Antibody Fv design against gluconate 2-dehydrogenase

Target, gluconate 2-dehydrogenase from the Terrabacteria group: MADTFLDAHQRETIEAAMARVIPTDDTPGAREAGTIDFLDRYLSGIDYIYALPDGSGFETLTGPRALAWQQRVDHARSVYMSGVVELDKRADNAHGRPFVDLDDGQQDDVLRGLERGTTAPTINYGGPEEPALQQTNAESDLDFFGLLVTHTRQGFLADPIYGGNRGQVGWQTIGFPGPKDLAEVHTGQYTTRQYFSDNPTHRSLQEPS

Starting Fv, numbered sequentially along each chain: VH: QVQLKESGPGLVAPSQSLSITCTVSGFSLTSYDVNWVRQPPGKGLEWLGMIDSNGGTGYNSALKSRLSISKDNSKSQVFLKMNSLHTDDTARYYCARALSNFLNYWGQGTTLTVSS VL: DIQMTQSPASLSASVGETVTITCRASGNVPMKLAWYQQKQGKSPQLLVYYSDFLQDGVPSRFSGSGSGTQYSLKINSLQPEDFGSYYCQHGNDSHATFGGGTKLEIK

Modelled complex:
Amino acid sequence: MADTFLDAHQRETIEAAMARVIPTDDTPGAREAGTIDFLDRYLSGIDYIYALPDGSGFETLTGPRALAWQQRVDHARSVYMSGVVELDKRADNAHGRPFVDLDDGQQDDVLRGLERGTTAPTINYGGPEEPALQQTNAESDLDFFGLLVTHTRQGFLADPIYGGNRGQVGWQTIGFPGPKDLAEVHTGQYTTRQYFSDNPTHRSLQEPS
Amino acid sequence: QVQLKESGPGLVAPSQSLSITCTVSGFSLTSYDVNWVRQPPGKGLEWLGMIDSNGGTGYNSALKSRLSISKDNSKSQVFLKMNSLHTDDTARYYCARALSNFLNYWGQGTTLTVSS
Amino acid sequence: DIQMTQSPASLSASVGETVTITCRASGNVPMKLAWYQQKQGKSPQLLVYYSDFLQDGVPSRFSGSGSGTQYSLKINSLQPEDFGSYYCQHGNDSHATFGGGTKLEIK
């Protein structure tokens, strides 16, 4: 069994939030892709960072890379745990119930409040020696809403070995051919960014001020 | 205005059963968990158990055979039952609201004395 | 069940001092730890959740820290209203455990 980190309430709440970032409509959304499983595995520790090229498992991290990744995971853990409390506080203040018990419109209202407070981070792609799907520098600069959007997109479109993109539904939605072409995805040449930029539900929940 | 208020019998003989009611207001029992905690005189806090929003329960392993927690969502009431009371069960009993495993609202507690 | 070992059991300090209370878990409880304050004759009050996040209304002189099995609550510039008992607590979806408590007395 893959390791997990989130308790049941945290998991359910973040899953609901991810479903607002990539909702189910004519095509599968974050729920069908199991993006929450991608996140829960990432938060479980550093055993699931770099898949081995043959698909047999994951690289065991040691030394400075292990320390750096553990710091990133610890940071993400803190941001998500605080974020769930913030979602529930806003939901309770506005609607007298936890976030997960709100309807879709109410959940969107709460998330819009968080989005308006978000400073757009500088996103740095890793150097030539870093995997293209890993935007590690950008994560350290992101608040809860930024991490939520980033990890929802990653969980929707990453290789299923990482826990999300269940049944390749994310790849099927964007027409990506699958494993033989992952090198192009990992190099950043054919990313999913343009698909999110061109779809209002994928780009932002922001409203004009 | 989240509030929790415990009510119980105050004094019970050994070997009898305890029933304490936690009446809540300002939130729904279908949305939040309730935990039971006791504190013997001059001693620390001891977690007894909980009931979650869906009616699932968890209990302190050492006391599980004697405890039962239930609720009535429509009456906003949570019930703690404890069988086979000992004088060691003399304590102040609290209920507390939880979400994600931390107890952010507490009742005032009610004192139970187990004495012949 | 996870056991929580809290130390010291009692502590005396003067107003203005800094004190630290520690809590050790019998197994890894990655950041799923809370701290409570209980004043004499009152119900416990949540101070810190998830190791280092302050509950609303808690003064910034309180801080939590730690990871894995080792956690601490620090009170800077101790004030008269800070005396009382302090408890750490770990919990998961179906179980919780309190530490034995620390009684903080002001000299």

All structures here are computed models, and the binding outcomes are predictions drawn from them rather than measurements.

Trial 1. Heavy-chain Tyr32His + Leu99Val + Phe102Leu + light-chain Tyr50Lys is classified as strongly affinity-reducing in the prediction. In the starting design, heavy-chain Tyr32 (CDR-H1) rests on target Pro98, while Leu99 and Phe102 (CDR-H3) cover target His9, Asp88 and Val85. Light-chain Tyr50 (CDR-L2) touches target Met81 and Val85 and hydrogen-bonds to Gln10. The mutant has no reliable pose, possibly because so much nonpolar surface goes at once.

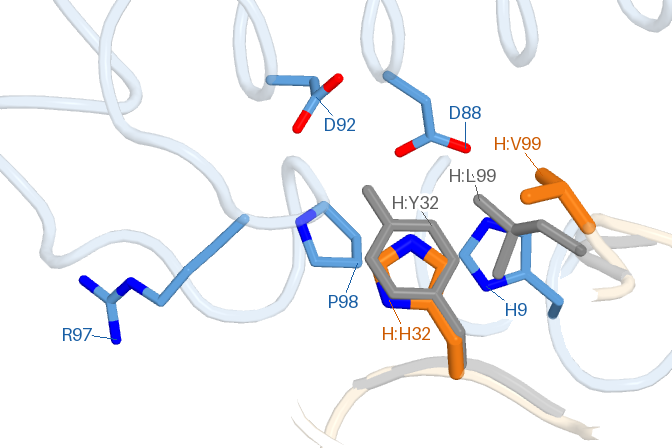
Heavy-chain Leu99Val and Tyr32His overlaid on the earlier pose near target His9, Asp88 and Pro98, with old side chains gray, new ones orange and target residues blue. Only one of the repeated predictions is pictured each time, with dashes for its possible hydrogen bonds; the text counts only contacts that most of the models share.

Trial 2. After light-chain Lys32Arg + Tyr50Phe, predicted binding improves. Arg32 (CDR-L1) keeps the lysine's hydrogen bond to the target Phe5 backbone, and its branched guanidinium adds a salt bridge to Asp7 and a hydrogen bond to Gln10. Phe50, lacking a hydroxyl, gives up its own Gln10 bond but still covers target Met81 and Val85. This becomes the working design.

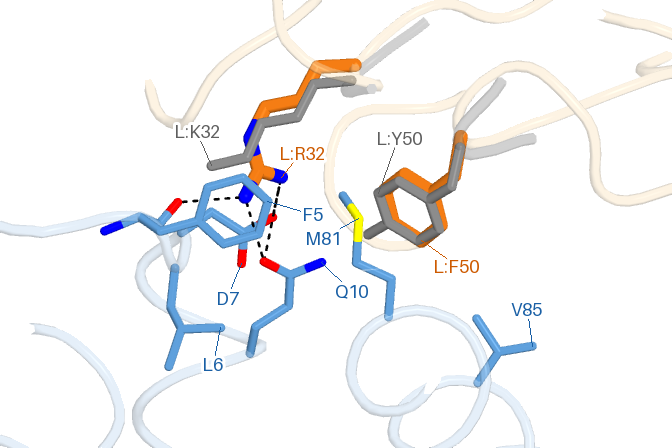
Light-chain Lys32Arg and Tyr50Phe with target Phe5, Asp7, Gln10, Met81 and Val85.

Trial 3. Light-chain Phe53Thr + Asp93Arg, compared with the working design, produces much looser predicted binding. Phe53 (CDR-L2) lies against target Ser78 and Ser82. Asp93 (CDR-L3) hydrogen-bonds to the target Ala8 backbone despite the like charge of nearby Asp7. Arginine might seem a better neighbor for Asp7, but it cannot accept that bond, and the mutant finds no dependable pose.

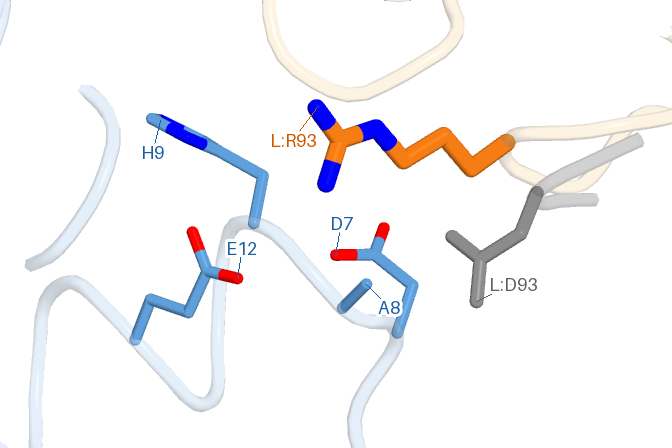
Light-chain Asp93Arg overlaid on the earlier pose near target Asp7, Ala8 and His9.

Trial 4. Heavy-chain Thr30Ala + Tyr32Phe + light-chain Met31Phe + Phe53Tyr is predicted to be affinity-reducing. Ala30, like the threonine, only grazes target Asp101, while Phe32 extends from target Pro98 to Asp92, Gly96 and Arg97. Phe31 (CDR-L1) trades target Ser78 for Arg77, and Tyr53 hydrogen-bonds to target Glu86 and Lys89. Contacts lost at target Asp7 and Ala8 may outweigh these gains.

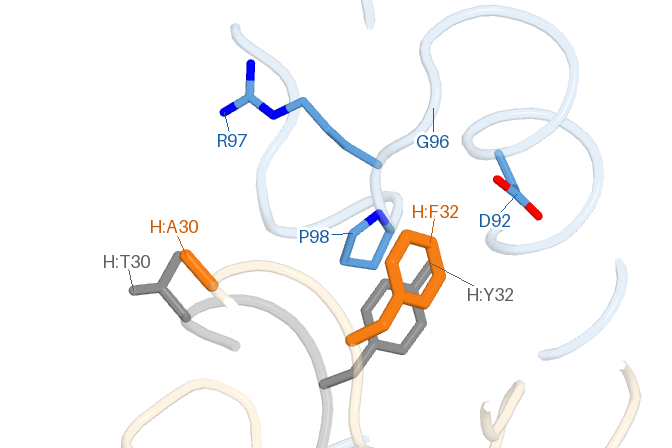
Heavy-chain Tyr32Phe and Thr30Ala with target Asp92, Gly96, Arg97 and Pro98.

Trial 5. With light-chain Gly91Leu, modeled binding deteriorates. Neither residue at this CDR-L3 position holds a steady target contact, so the effect is probably indirect, perhaps from added bulk in the loop. Heavy-chain Ser100 and light-chain Arg32 lose their bonds to target Asp7, while the heavy chain gains bonds to target Asp92.

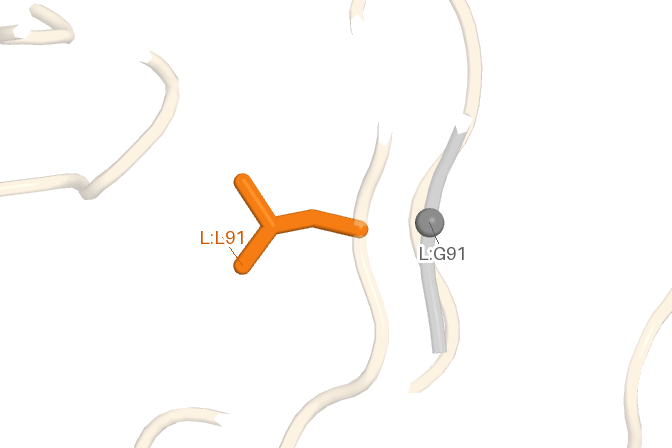
Light-chain Gly91Leu, with no target residue close enough to draw.

Trial 6. Light-chain Arg32Thr + Phe53Pro gives looser predicted binding than the working design. Threonine is likely too short to replace the arginine's bonds to target Phe5, Asp7 and Gln10, and proline leaves target Ser78 and Ser82. The pose shifts, and light-chain Asp93 releases target Ala8, although heavy-chain Tyr32 gains hydrogen bonds.

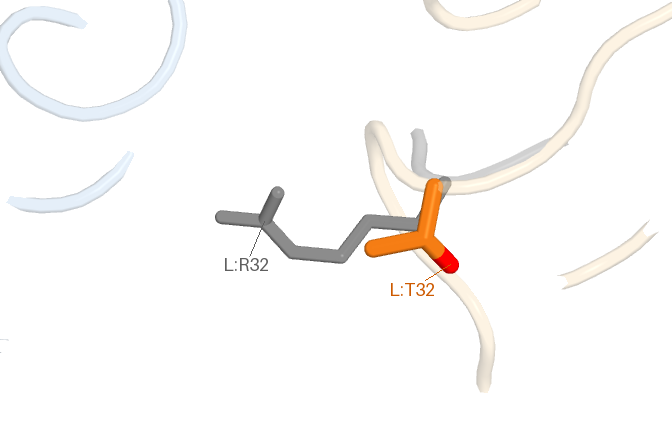
Light-chain Arg32Thr, with the old binder laid onto the new pose and no target residue close enough to draw.

Trial 7. Heavy-chain Ser100Asn is classified as affinity-enhancing in the prediction. In CDR-H3, the serine hydrogen-bonds to target Asp7, whereas the longer asparagine bonds to Asp88 and sits against Val85, a combination that seems to suit this helix. Heavy-chain Tyr32 also gains a hydrogen bond to target Asp92, though light-chain Arg32 loses its Asp7 salt bridge. The mutation joins the working design.

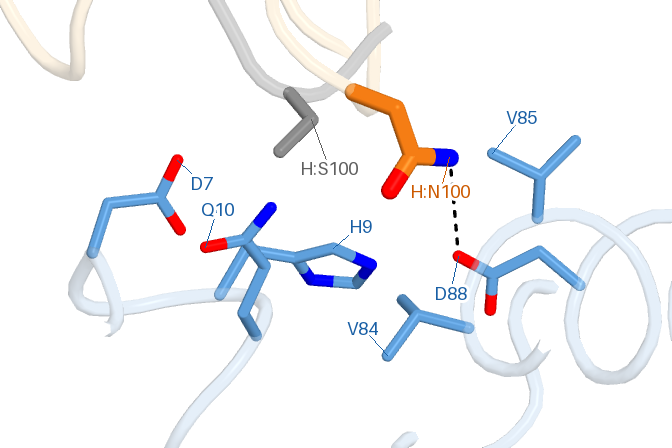
Heavy-chain Ser100Asn with target Asp7, Val85 and Asp88.

Trial 8. After heavy-chain Arg97Ala + Leu99His, predicted binding deteriorates sharply. In the working design, Arg97 (CDR-H3) only brushes target Asp92, while Leu99 fits among target His9, Asp88 and Pro98. A flat, polar histidine may fill that space poorly, but the mutant has no reliable pose to show it.

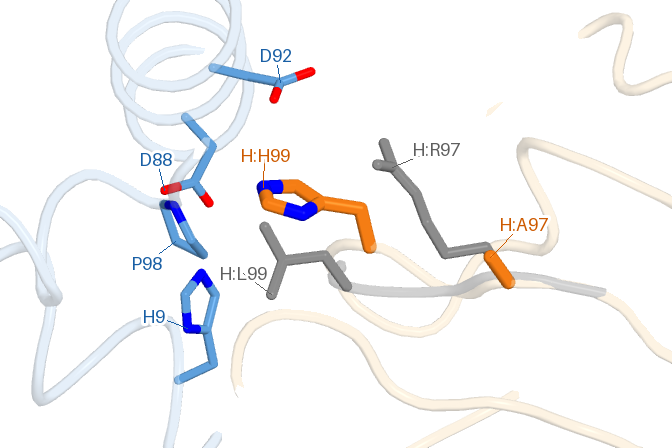
Heavy-chain Leu99His and Arg97Ala overlaid on the earlier pose near target His9, Asp88, Asp92 and Pro98.

Trial 9. Heavy-chain Leu99Phe + light-chain Val29Ile + Asn92Ser + Asp93Glu produces much looser predicted binding than the working design. Phe99 leaves target His9 and Pro98 for Val85 and Lys89, and heavy-chain Phe102 loses Val85, suggesting that the ring does not fit the leucine's site. Light-chain positions 29 and 92 make no steady contact before or after. Glu93 keeps the aspartate's contacts and adds a bond to the target His9 backbone.

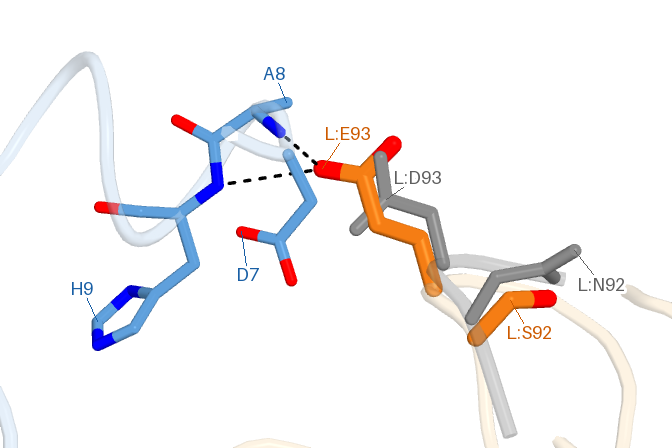
Light-chain Asp93Glu and Asn92Ser with target Asp7, Ala8 and His9.

Trial 10. Heavy-chain Phe102Met + light-chain Phe50Tyr + Gln55Glu + Asp93Glu is predicted to be affinity-enhancing. Glu55 (CDR-L2) forms a salt bridge with target Lys89, where the neutral glutamine had no steady contact. Met102 stays on target Val85, Tyr50 on Met81 and Val85, and Glu93 on Asp7 and Ala8, while a few contacts elsewhere lapse. The new charge pair is a plausible cause, though it is not tested alone. All four mutations carry forward.

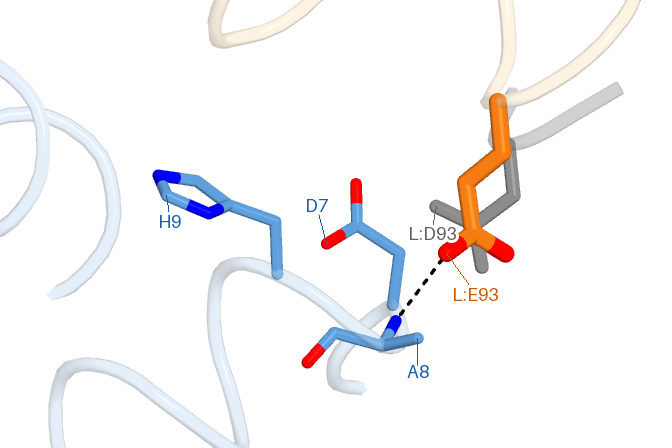
Light-chain Asp93Glu with target Asp7, Ala8 and His9.

Trial 11. With heavy-chain Thr30Ser + Ser31Tyr + Leu99Pro + light-chain Glu55Asp, modeled binding deteriorates greatly. Ser30 loses a marginal touch on target Asp101, and Tyr31 (CDR-H1) exchanges the serine's Asp101 hydrogen bond for one to target Arg97. Pro99 keeps none of the leucine's contacts, and the shorter Asp55 hardly reaches target Lys89. These last two losses probably matter most.

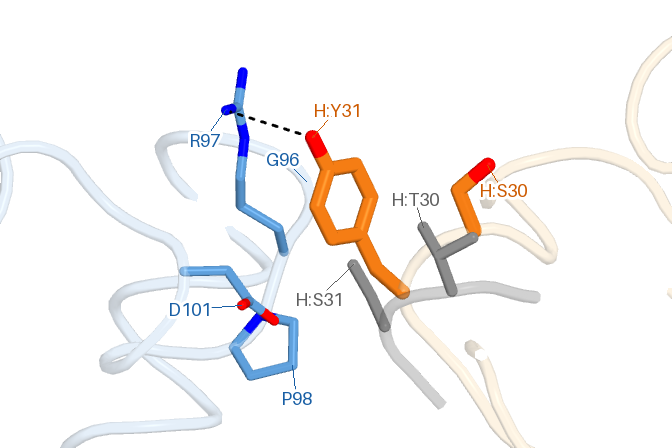
Heavy-chain Ser31Tyr and Thr30Ser with target Arg97, Pro98 and Asp101.

Trial 12. Light-chain Val29Ile, compared with the working design, produces roughly equivalent predicted binding. This CDR-L1 position has no steady target contact with either residue. Heavy-chain Met102 slips off target Val85 at little apparent cost, and the working design stays unchanged.

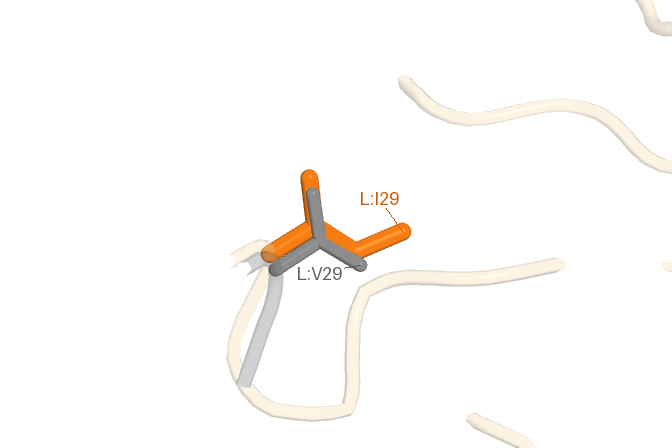
Light-chain Val29Ile, with no target residue close enough to draw.

Trial 13. Heavy-chain Arg97Gly + light-chain Glu55Asp is classified as affinity-reducing in the prediction. In the working design Arg97 now forms a salt bridge with target Asp92, which glycine removes, and heavy-chain Tyr32 and Met102 also lose packing. Asp55 keeps the bridge to target Lys89 here, so the missing arginine is the likelier cause.

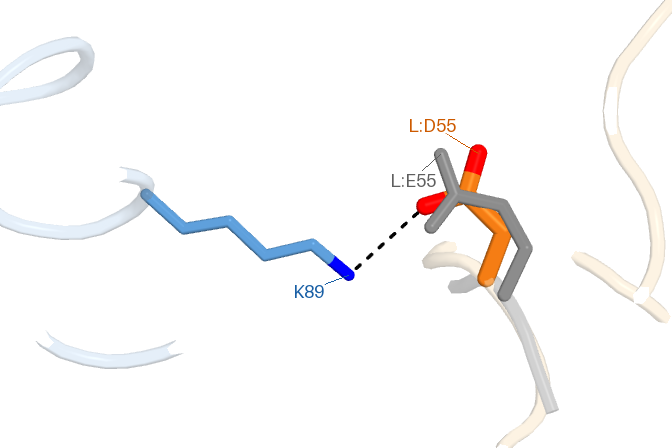
Light-chain Glu55Asp with target Lys89.

Trial 14. After heavy-chain Leu99Tyr + Tyr105Ala + light-chain Tyr49Phe + Glu93Lys, predicted binding deteriorates sharply. The pose shifts, and Tyr99 leaves target His9 and Pro98 for Val85, much as phenylalanine did. It hydrogen-bonds to target Asp88, which heavy-chain Asn100 releases. Lys93 loses target Asp7 and Ala8 despite its complementary charge. Ala105 (CDR-H3) drops a faint contact with target Asp92, while framework Phe49 stays on target Val85.

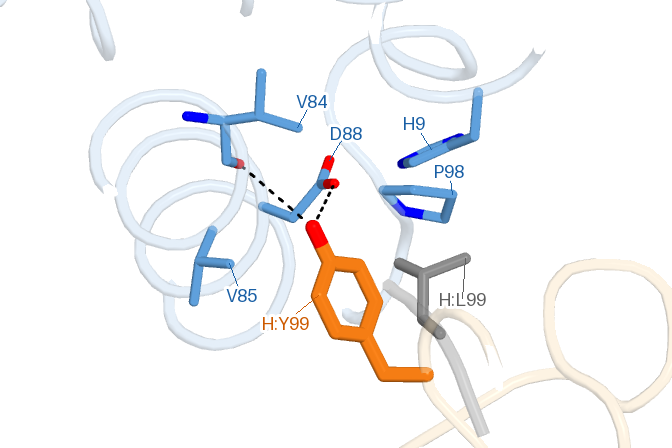
Heavy-chain Leu99Tyr with target His9, Val85, Asp88 and Pro98.

Trial 15. Light-chain Phe53Ser produces predicted binding about equal to the working design's. The ring's packing on target Ser78 and Ser82 shrinks to a light touch on Ser82, suggesting that an aromatic group contributes little on this polar patch. The mutation is not kept.

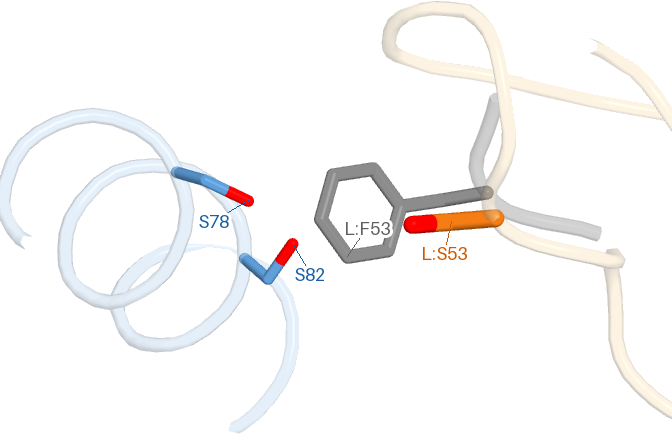
Light-chain Phe53Ser with target Ser78 and Ser82.

Trial 16. Heavy-chain Asn100Ser + Tyr105Gln + light-chain Tyr50Phe + Glu93Asp is predicted to be affinity-reducing. Ser100 still bonds to target Asp88 but misses Val85, and heavy-chain Leu99 slides off target His9 and Pro98. Asp93 keeps the like-charge approach to target Asp7 without the Ala8 bond. Gln105 leaves target Asp92, and Phe50 packs as before. The lost packing and backbone bond may together explain the decline.

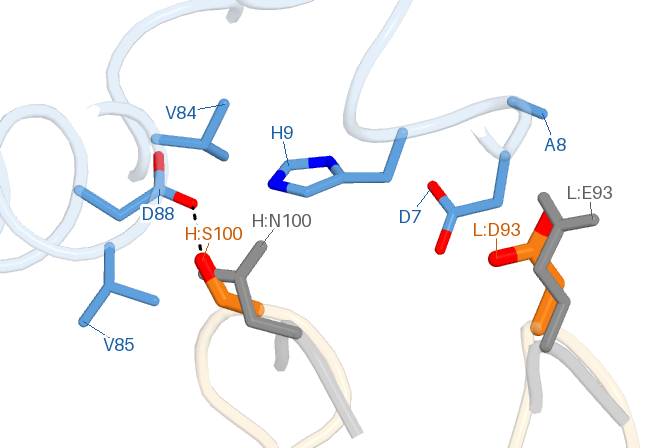
Heavy-chain Asn100Ser and light-chain Glu93Asp with target Asp7, Ala8, Val85 and Asp88.

The best design is that of trial 10, which has a confidently modeled interface and is predicted to bind far better than the start. It carries heavy-chain Ser100Asn + Phe102Met and light-chain Lys32Arg + Gln55Glu + Asp93Glu, with light-chain Tyr50 restored.

Final sequence: VH: QVQLKESGPGLVAPSQSLSITCTVSGFSLTSYDVNWVRQPPGKGLEWLGMIDSNGGTGYNSALKSRLSISKDNSKSQVFLKMNSLHTDDTARYYCARALNNMLNYWGQGTTLTVSS VL: DIQMTQSPASLSASVGETVTITCRASGNVPMRLAWYQQKQGKSPQLLVYYSDFLEDGVPSRFSGSGSGTQYSLKINSLQPEDFGSYYCQHGNESHATFGGGTKLEIK

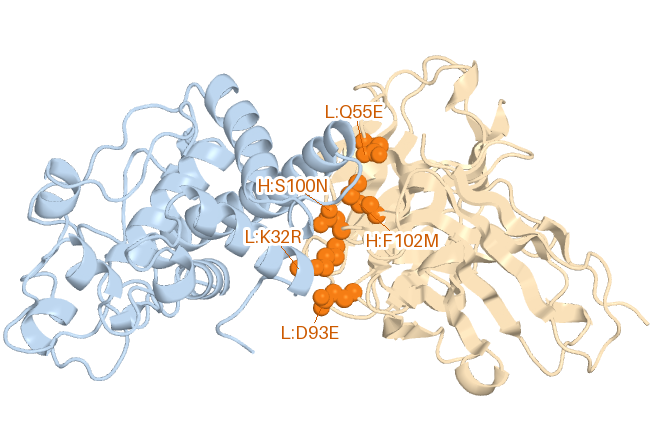
The final complex, with the target pale blue, the binder pale orange and side chains that differ from the start as orange spheres.

The predictions favor nonpolar cover of target Met81 and Val85, supplied by light-chain Met31, Tyr49 and Tyr50 and heavy-chain Met102, with polar partners around it. Heavy-chain Asn100, which bonds to target Asp88, is the only gain isolated by a single mutation. The other favored pairings are heavy-chain Arg97 and Tyr32 with target Asp92, light-chain Glu55 and Asp56 with target Lys89, and light-chain Arg32 with target Gln10. Heavy-chain position 99 appears to need leucine, and light-chain position 93 an acidic side chain that accepts a hydrogen bond from the target Ala8 backbone. Light-chain positions 29 and 53 tolerate isoleucine and serine, respectively.

The predictions disfavor leucine at light-chain 91. They also argue against replacing heavy-chain Leu99, shortening heavy-chain Arg97 or light-chain Arg32, and placing a positive charge at light-chain 93, although each of these is tried only alongside other mutations.